Mutating a minibinder against a phage gp6-like head-tail connector protein

The target was a phage gp6-like head-tail connector protein from Arcobacteraceae.

Target sequence: MIVQKVVPTQTDIDNILSLAVAKKFIKVIDIEDDTDIQDFINSAITEAQDITNRQFASATYEMYLSNFPGENFKFQKNPVQEIVSIEYMDINGVYQTIDSTSYYLFNEYEVGKIVFNTTPNVQIKNHKQAVRITFKSGYTTNFPADLRQWLKVRVSTLYEFREELTAGVSIAKNNHVDSILQRYRIRS

Starting binder: SAESRLYTLAMLLRSLRHMLRHGFGDRERVESEIRILEEQIEEFMEQNNLSYVESEDDDFRIEVFENN

Predicted starting complex, target first:
């Protein structure tokens, strides 16, 4: 089971595509459509995240396992920025924290793995949620420019269609950038 | 080209349906825009003897082809 413990903030979303950058791309100056354009940004980000199987805006996840992950374990929310904590449920049902020096994050071809320096030697409760891993995923300073370009184009397409309906004239432009998403797709 | 234009319209429709599914924007407005675009796409496909399919798997690809 995996849960988004901390959702992206507006600052995290802006790091991916800010309203100002989107407006500059589509050449909108006024503030009349700001709410609509932000909706387009949020929609474009989640759409691309679904297609690529990636987290863009930084988010914190909490994952529950019945036991410590083995050597074939792979994170399902990538790219992984850091492992915040690994916890286990002791025989009394109380979560205890594994020493953070006993493991590390290893990113292999943009998929996060966990490597244990010391095999956990603890008594763990027989429970479906016996292990809790808290981790952060998404981009901070290295969001790919061509993924951002795809987002800009998608936002402009949504905006132009709405303008087209208002003006009564169809101006559908060719938006051949979807190969970008295929190149970034992480197979699950 | 007609194929490229249909591809763009199909991707736009996918984006609007994504907005509706996730609750971005005004629901009634997005629903109306979807209906208008669906009609435009049907007209365009008939005029140009084209169709498209969306991938059923995680690929999320759109393929445009001529009818025969």
């Amino acid at each position: 089971m995996i849960v988004q413990k901390v959702v992206p903030t507006q600052t995290d979303i802006d790091n991916i595509l800010s309203l100002a950058v989107a407006k500059k791309f589509i050449k909108v100056i006024d503030i009349e459509d700001d709410t609509d354009i932000q909706d387009f940004i949020n929609s474009a980000i989640t759409e691309a995240q679904d297609i690529t199987n990636r987290q863009f805006a930084s988010a914190t996840y909490e994952m529950y396992l019945s036991n410590f992950p083995g050597e074939n374990f792979k994170f399902q929310k990538n790219p992984v920025q850091e492992i915040v904590s690994i916890e286990y449920m002791d025989i009394n049902g109380v979560y205890q924290t594994i020493d953070s020096t006993s493991y590390y994050l290893f990113n292999e071809y943009e998929v996060g793995k966990i490597v244990f320096n010391t095999t956990p030697n603890v008594q763990i409760k027989n429970h479906k949620q016996a292990v809790r891993i808290t981790f952060k995923s998404g981009y901070t300073t290295n969001f790919p420019a061509d993924l951002r370009q795809w987002l800009k184009v998608r936002v402009s397409t949504l905006y132009e269609f709405r303008e087209e309906l208002t003006a009564g004239v169809s101006i559908a432009k060719n938006n051949h950038v979807d190969s970008i998403l295929q190149r970034y797709r992480i197979r699950s | 080209s007609a194929e490229s234009r249909l591809y763009t319209l199909a991707m736009l429709l996918r984006s609007l349906r994504h907005m509706l599914r996730h609750g971005f924007g005004d629901r009634e407005r997005v629903e109306s825009e979807i209906r208008i675009l669906e009609e435009q796409i049907e007209e365009f496909m008939e005029q140009n003897n084209l169709s498209y399919v969306e991938s059923e798997d995680d690929d999320f690809r759109i393929e445009v082809f001529e009818n025969n």

Every structure, gain, loss and neutral effect described here was estimated by computation, not measured.

Round 1. S4L/M11E changed two residues in the binder's first helix. Ser4 had hydrogen-bonded to target His176, and Met11 had rested against target Arg154 and Asp178. The variant's predicted binding outperformed the starting design's, and it became the template, the design on which further mutations were made. Leu4 lay against target Asn174 and His176, while Glu11 formed a salt bridge with target Arg154. Giving that arginine an acidic partner plausibly helped, although the two mutations were not tested separately.

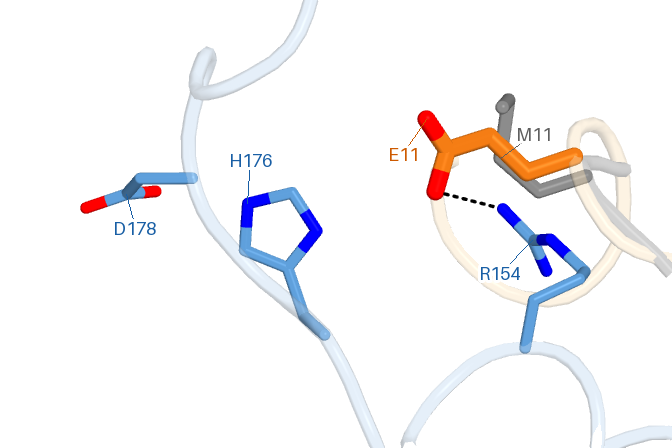
M11E beside target Arg154, His176 and Asp178, with the old side chain gray, the new one orange and target residues blue. Each close-up shows one of several predicted models, with close polar atoms joined by dashes; the text counts only contacts that most of the models share.

Round 2. S15H/G25H replaced Ser15, a first-helix residue hydrogen-bonded to target Glu47 and Arg154, and Gly25, a loop residue that grazed target Asp39. The pair was predicted to reduce affinity sharply and was discarded. The binder could not be placed reliably on the target. A histidine ring may have been too large for the serine's niche, or the loop may have needed glycine's flexibility.

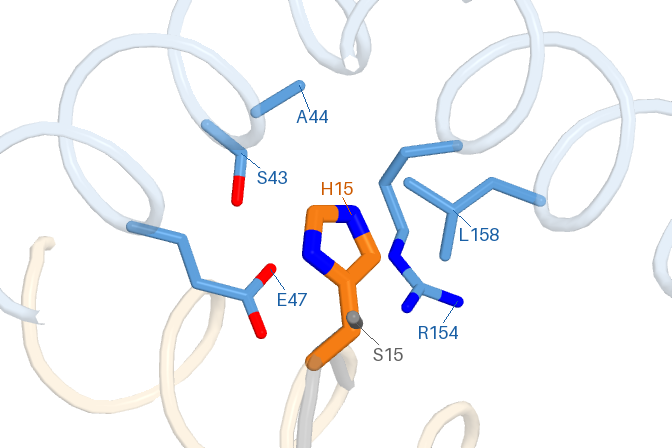
S15H overlaid on the template's pose, with target Ser43, Ala44, Glu47, Arg154 and Leu158.

Round 3. Q40R put a positive charge in the second helix, where Gln40 had only brushed target Phe161. Modeling suggested that the binder lost much of its affinity, so the template stood. No dependable bound arrangement emerged, and the glutamine's slight contact did not explain so large an effect.

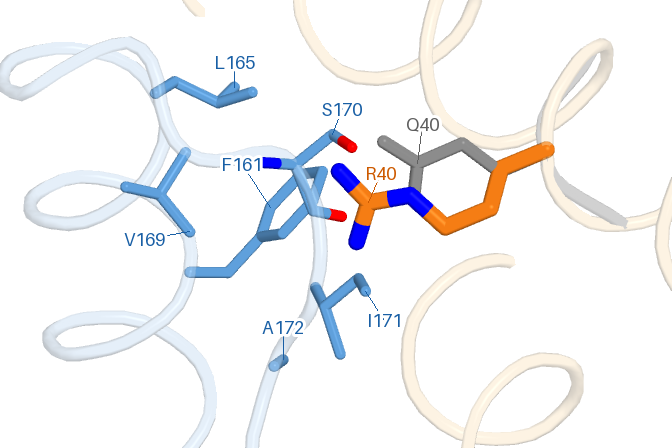
Q40R overlaid on the template's pose, near target Phe161, Leu165 and Val169 to Ala172.

Round 4. R29M replaced a second-helix arginine that formed a salt bridge with target Asp36 and lay against target Arg162 despite their like charges. The variant's computed binding fell far below the template's, and Arg29 stayed. The model left the binder's position uncertain. Methionine would have removed both the repulsion and the salt bridge, suggesting that the bridge mattered more.

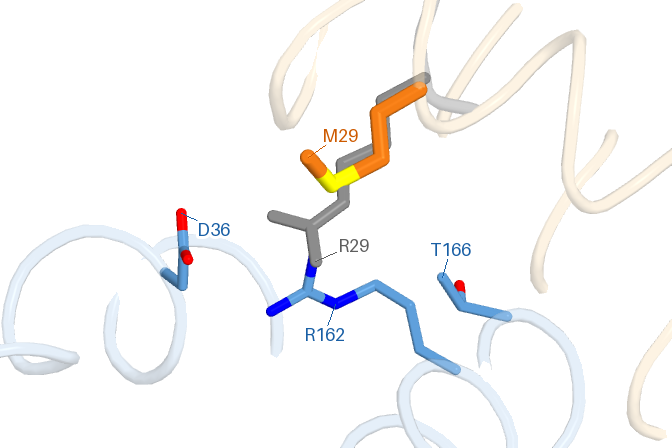
R29M with target Asp36, Arg162 and Thr166.

Round 5. Q40E/F60L altered Gln40, at the edge of target Phe161, and Phe60, a strand residue resting on target Asp50 and Ile51. In the model this was a strongly affinity-reducing change, and it was dropped. No trustworthy complex was obtained. Leucine may have covered the target less well than the aromatic ring, but the added negative charge could also have been responsible.

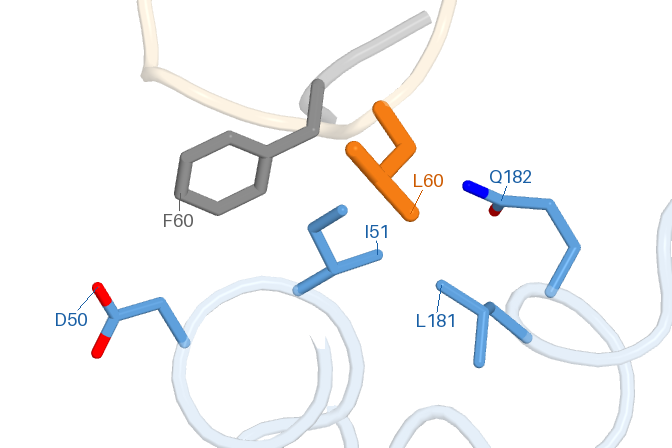
F60L overlaid on the template's pose, with target Asp50, Ile51, Leu181 and Gln182.

Round 6. E11L/F24H exchanged Glu11, the partner of target Arg154, and Phe24, a loop residue spread over target Asn42, Ser43 and Thr46. The calculations indicated a large loss of affinity, and neither mutation was kept. His24 still met the first two of those residues and hydrogen-bonded to the third, but Leu11 scarcely reached target Arg154 and Asp178. Binder Asp59 also lost its salt bridge to target Arg185. The missing charge pairs were a likely cost, alongside any from the more polar ring.

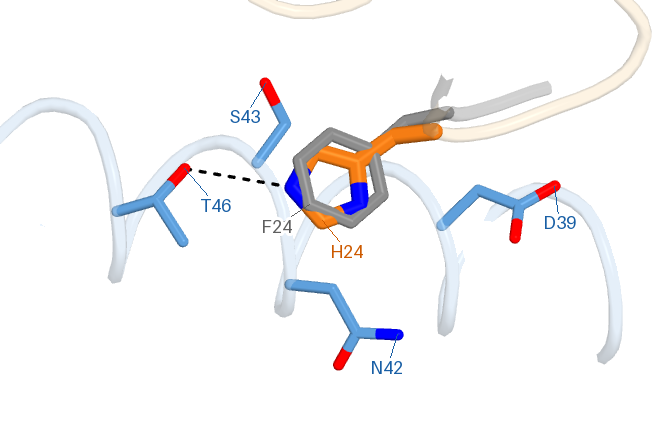
F24H with target Asp39, Asn42, Ser43 and Thr46.

Round 7. M19H/D59L changed Met19, nestled in the first helix against target Phe40, Ser43 and Leu158, and the loop residue Asp59, which paired with target Arg185 and Arg187. Predicted binding trailed the template's by a wide margin, and the variant was set aside. Its placement was too uncertain to show new contacts. A polar ring in a largely hydrophobic patch, the loss of an acid beside two arginines, or both could have accounted for this.

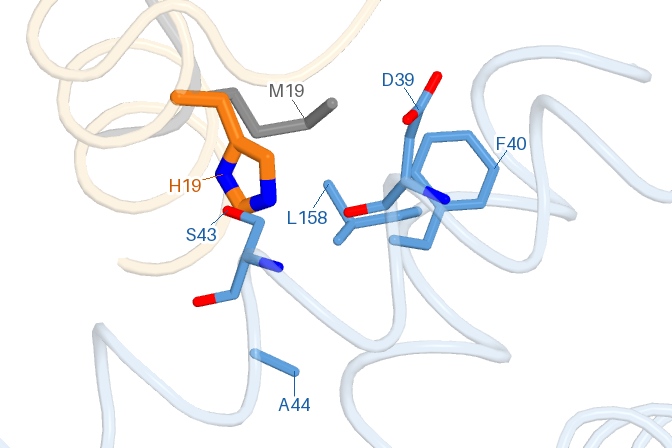
M19H overlaid on the template's pose, with target Asp39, Phe40, Ser43, Ala44 and Leu158.

Round 8. R29Y put an aromatic residue in place of the arginine that contacted target Asp36 and Arg162. The mutation was computed to lower affinity greatly and was not adopted. Again the complex was poorly defined. Tyrosine can stack on arginine and donate a hydrogen bond, but like methionine it is uncharged, which pointed to a need for the positive charge.

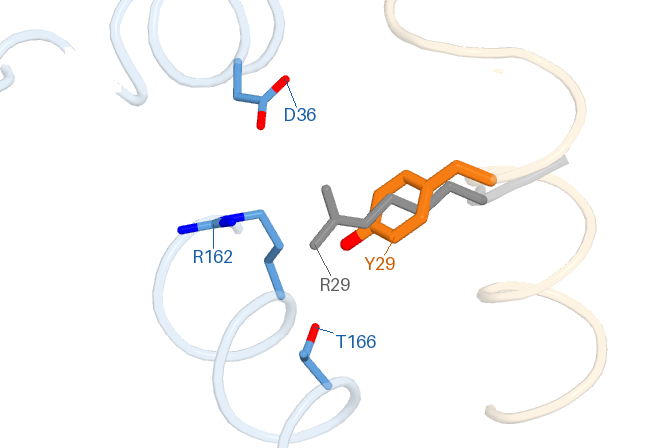
R29Y with target Asp36, Arg162 and Thr166.

Round 9. R5L/F24N replaced first-helix Arg5, which skimmed target Ala172, Lys173 and Asn174, and Phe24, which covered target Asn42, Ser43 and Thr46. Modeling suggested that affinity dropped steeply, leaving the template unchanged. Leu5 made no lasting contact, and Asn24 reached only target Ser43. Binder His18 lost its hydrogen bonds to target Ser43 and Thr46 and gained one to target Asp50. The phenyl ring may have helped seat this region, though its role was not isolated.

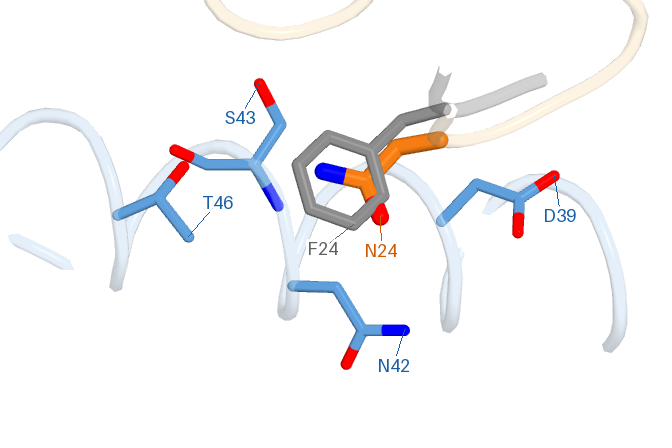
F24N with target Asp39, Asn42, Ser43 and Thr46.

Round 10. R29Q/E33Y changed two charged residues of the second helix. Arg29 had paired with target Asp36, while Glu33 had paired with target Arg162 and leaned on target Phe161 and Leu165. In predicted binding the variant greatly underperformed the template, which was retained. Tyr33 touched the same three residues as the glutamate, but Gln29 found no steady partner. Packing apparently could not replace two salt bridges, consistent with the other neutral substitutions of binder Arg29.

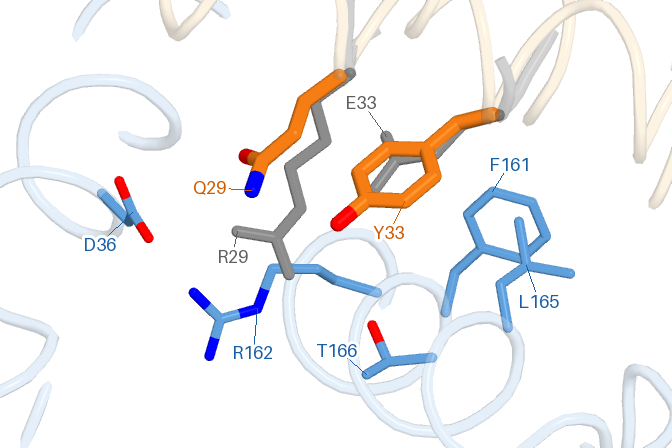
R29Q/E33Y with target Asp36, Phe161, Arg162, Leu165 and Thr166.

Round 11. R61F replaced an arginine on the binder's second strand that sat near target Arg187. The mutation was predicted to enhance affinity and entered the template. Phe61 settled against target Gln182. Elsewhere, binder Glu11 gained a hydrogen bond to target His176, and binder Phe24 lost touch with target Thr46. The gain belonged to this single mutation, probably because it traded charge repulsion for a broad packing surface.

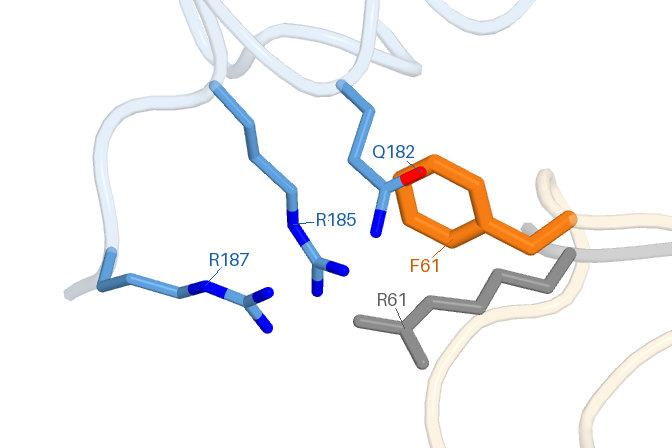
R61F with target Gln182, Arg185 and Arg187.

Round 12. E11D/L12F shortened Glu11, which bonded to target Arg154 and His176, and enlarged Leu12, which fitted against target Thr157, Leu158 and Phe161. According to the model the binder lost a great deal of affinity, and the pair was dropped. Asp11 kept the salt bridge to target Arg154, but lacked the histidine contact and sat near the like charge of target Glu47. Phe12 shifted from target Thr157 toward Leu165, and binder Arg14 and Ser15 lost their bonds to target Glu47. Either change in size could have disturbed this polar network.

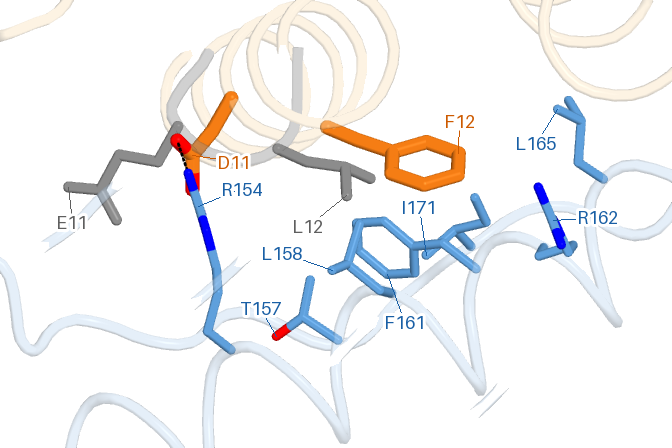
E11D/L12F with target Arg154, Thr157, Leu158, Phe161, Arg162, Leu165 and Ile171.

Round 13. E11V/F61L substituted aliphatic residues for Glu11, the partner of target Arg154 and His176, and Phe61, which lay on target Gln182. The variant's modeled binding was far weaker than the template's, so it went no further. Val11 made only glancing contact with target Arg154 and Asp178, as did Leu61 with target Gln182. Both side chains seemed too short, and valine offered no charge, but their shares of the loss were unknown.

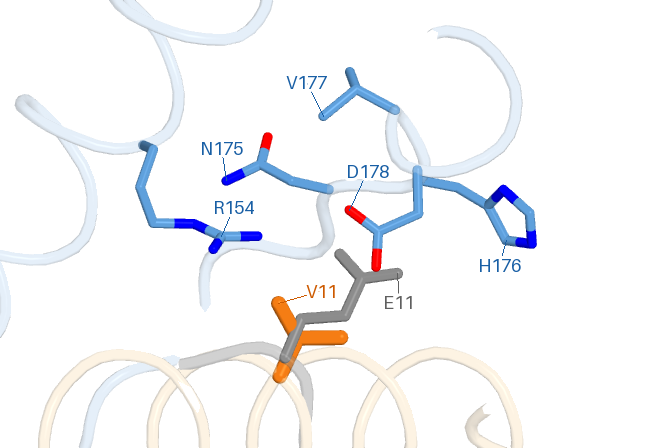
E11V with target Arg154 and Asn175 to Asp178.

Round 14. T8S/D59G trimmed first-helix Thr8, which hydrogen-bonded to the backbone of target Asn175, and Asp59, which by now had no persistent target contact. This was computed to be an affinity-enhancing change, and the variant became the template. Ser8 bonded to the backbones of both target Asn175 and His176, Gly59 lightly touched target Ile51 and Arg185, and binder Arg14 gained contact with target Ile51. The unbranched serine may have approached the target loop more easily, or glycine may have relaxed the binder's own loop.

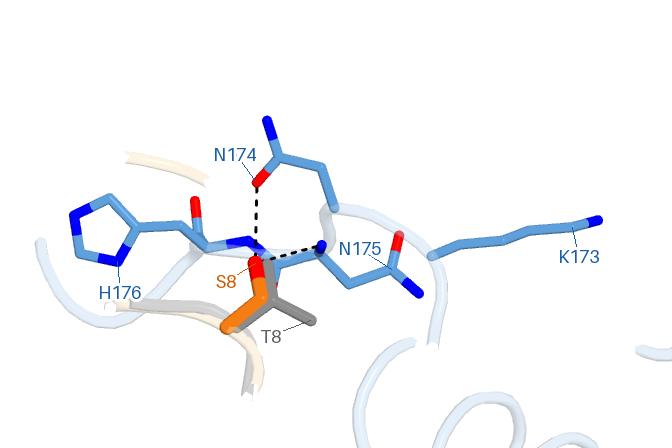
T8S with target Lys173, Asn174, Asn175 and His176.

Round 15. Q40R was tried on the updated template, where Gln40 grazed target Phe161 and Leu165. Modeling suggested that the binder retained about the same affinity, and the template stayed. Arg40 formed a salt bridge with target Glu164, perhaps too peripheral to add much. The same mutation had caused a large predicted loss in round 3, so its effect appeared to depend on the rest of the binder in a way the contacts did not explain.

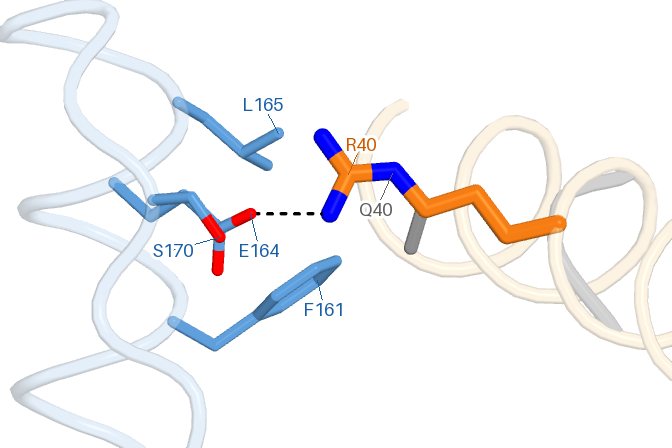
Q40R with target Phe161, Glu164, Leu165 and Ser170.

The best design was the template from round 14, carrying S4L/T8S/M11E/D59G/R61F. It was predicted to bind far better than the starting design, and its interface was modeled with confidence.

Final binder: SAELRLYSLAELLRSLRHMLRHGFGDRERVESEIRILEEQIEEFMEQNNLSYVESEDDGFFIEVFENN

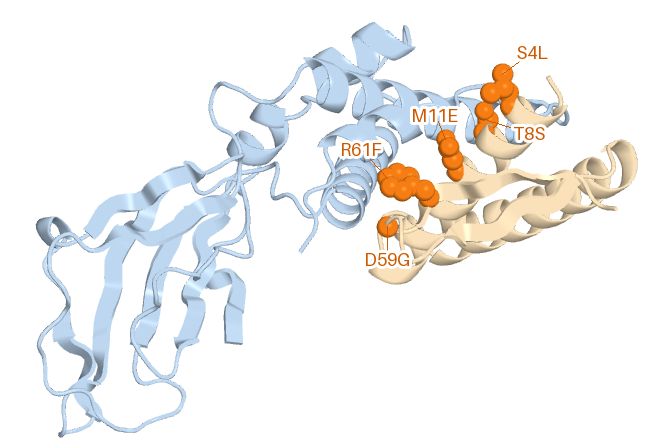
The whole final complex, with the target pale blue, the binder pale orange and side chains that differ from the start as orange spheres.

Overall, the predictions favored a binder whose hydrophobic Leu12, Leu16, Met19, Ile36 and Leu37 covered the target patch of Phe40, Leu158, Phe161 and Leu165. Around it they favored matched charges: binder Glu11 for target Arg154, with enough length to reach target His176, binder Arg29 for target Asp36, and binder Glu33 for target Arg162. Binder Arg14, Ser15 and His18 supplied polar partners for target Glu47. The preferred design also had a small hydroxyl side chain at binder position 8 for the target's loop backbone, and phenyl rings at binder positions 24 and 61. The first ring lay on target Asn42 and Ser43, and the second on target Ile51, Asp178, Leu181 and Gln182.

Single mutations argued most directly against a neutral residue at binder position 29 and an arginine at 61, and showed no predicted benefit from arginine at 40. With less certainty, because the mutations came in pairs, the predictions disfavored shorter or nonpolar side chains at binder position 11, bulkier ones at 12 and 15, and more polar ones at 19 and 24.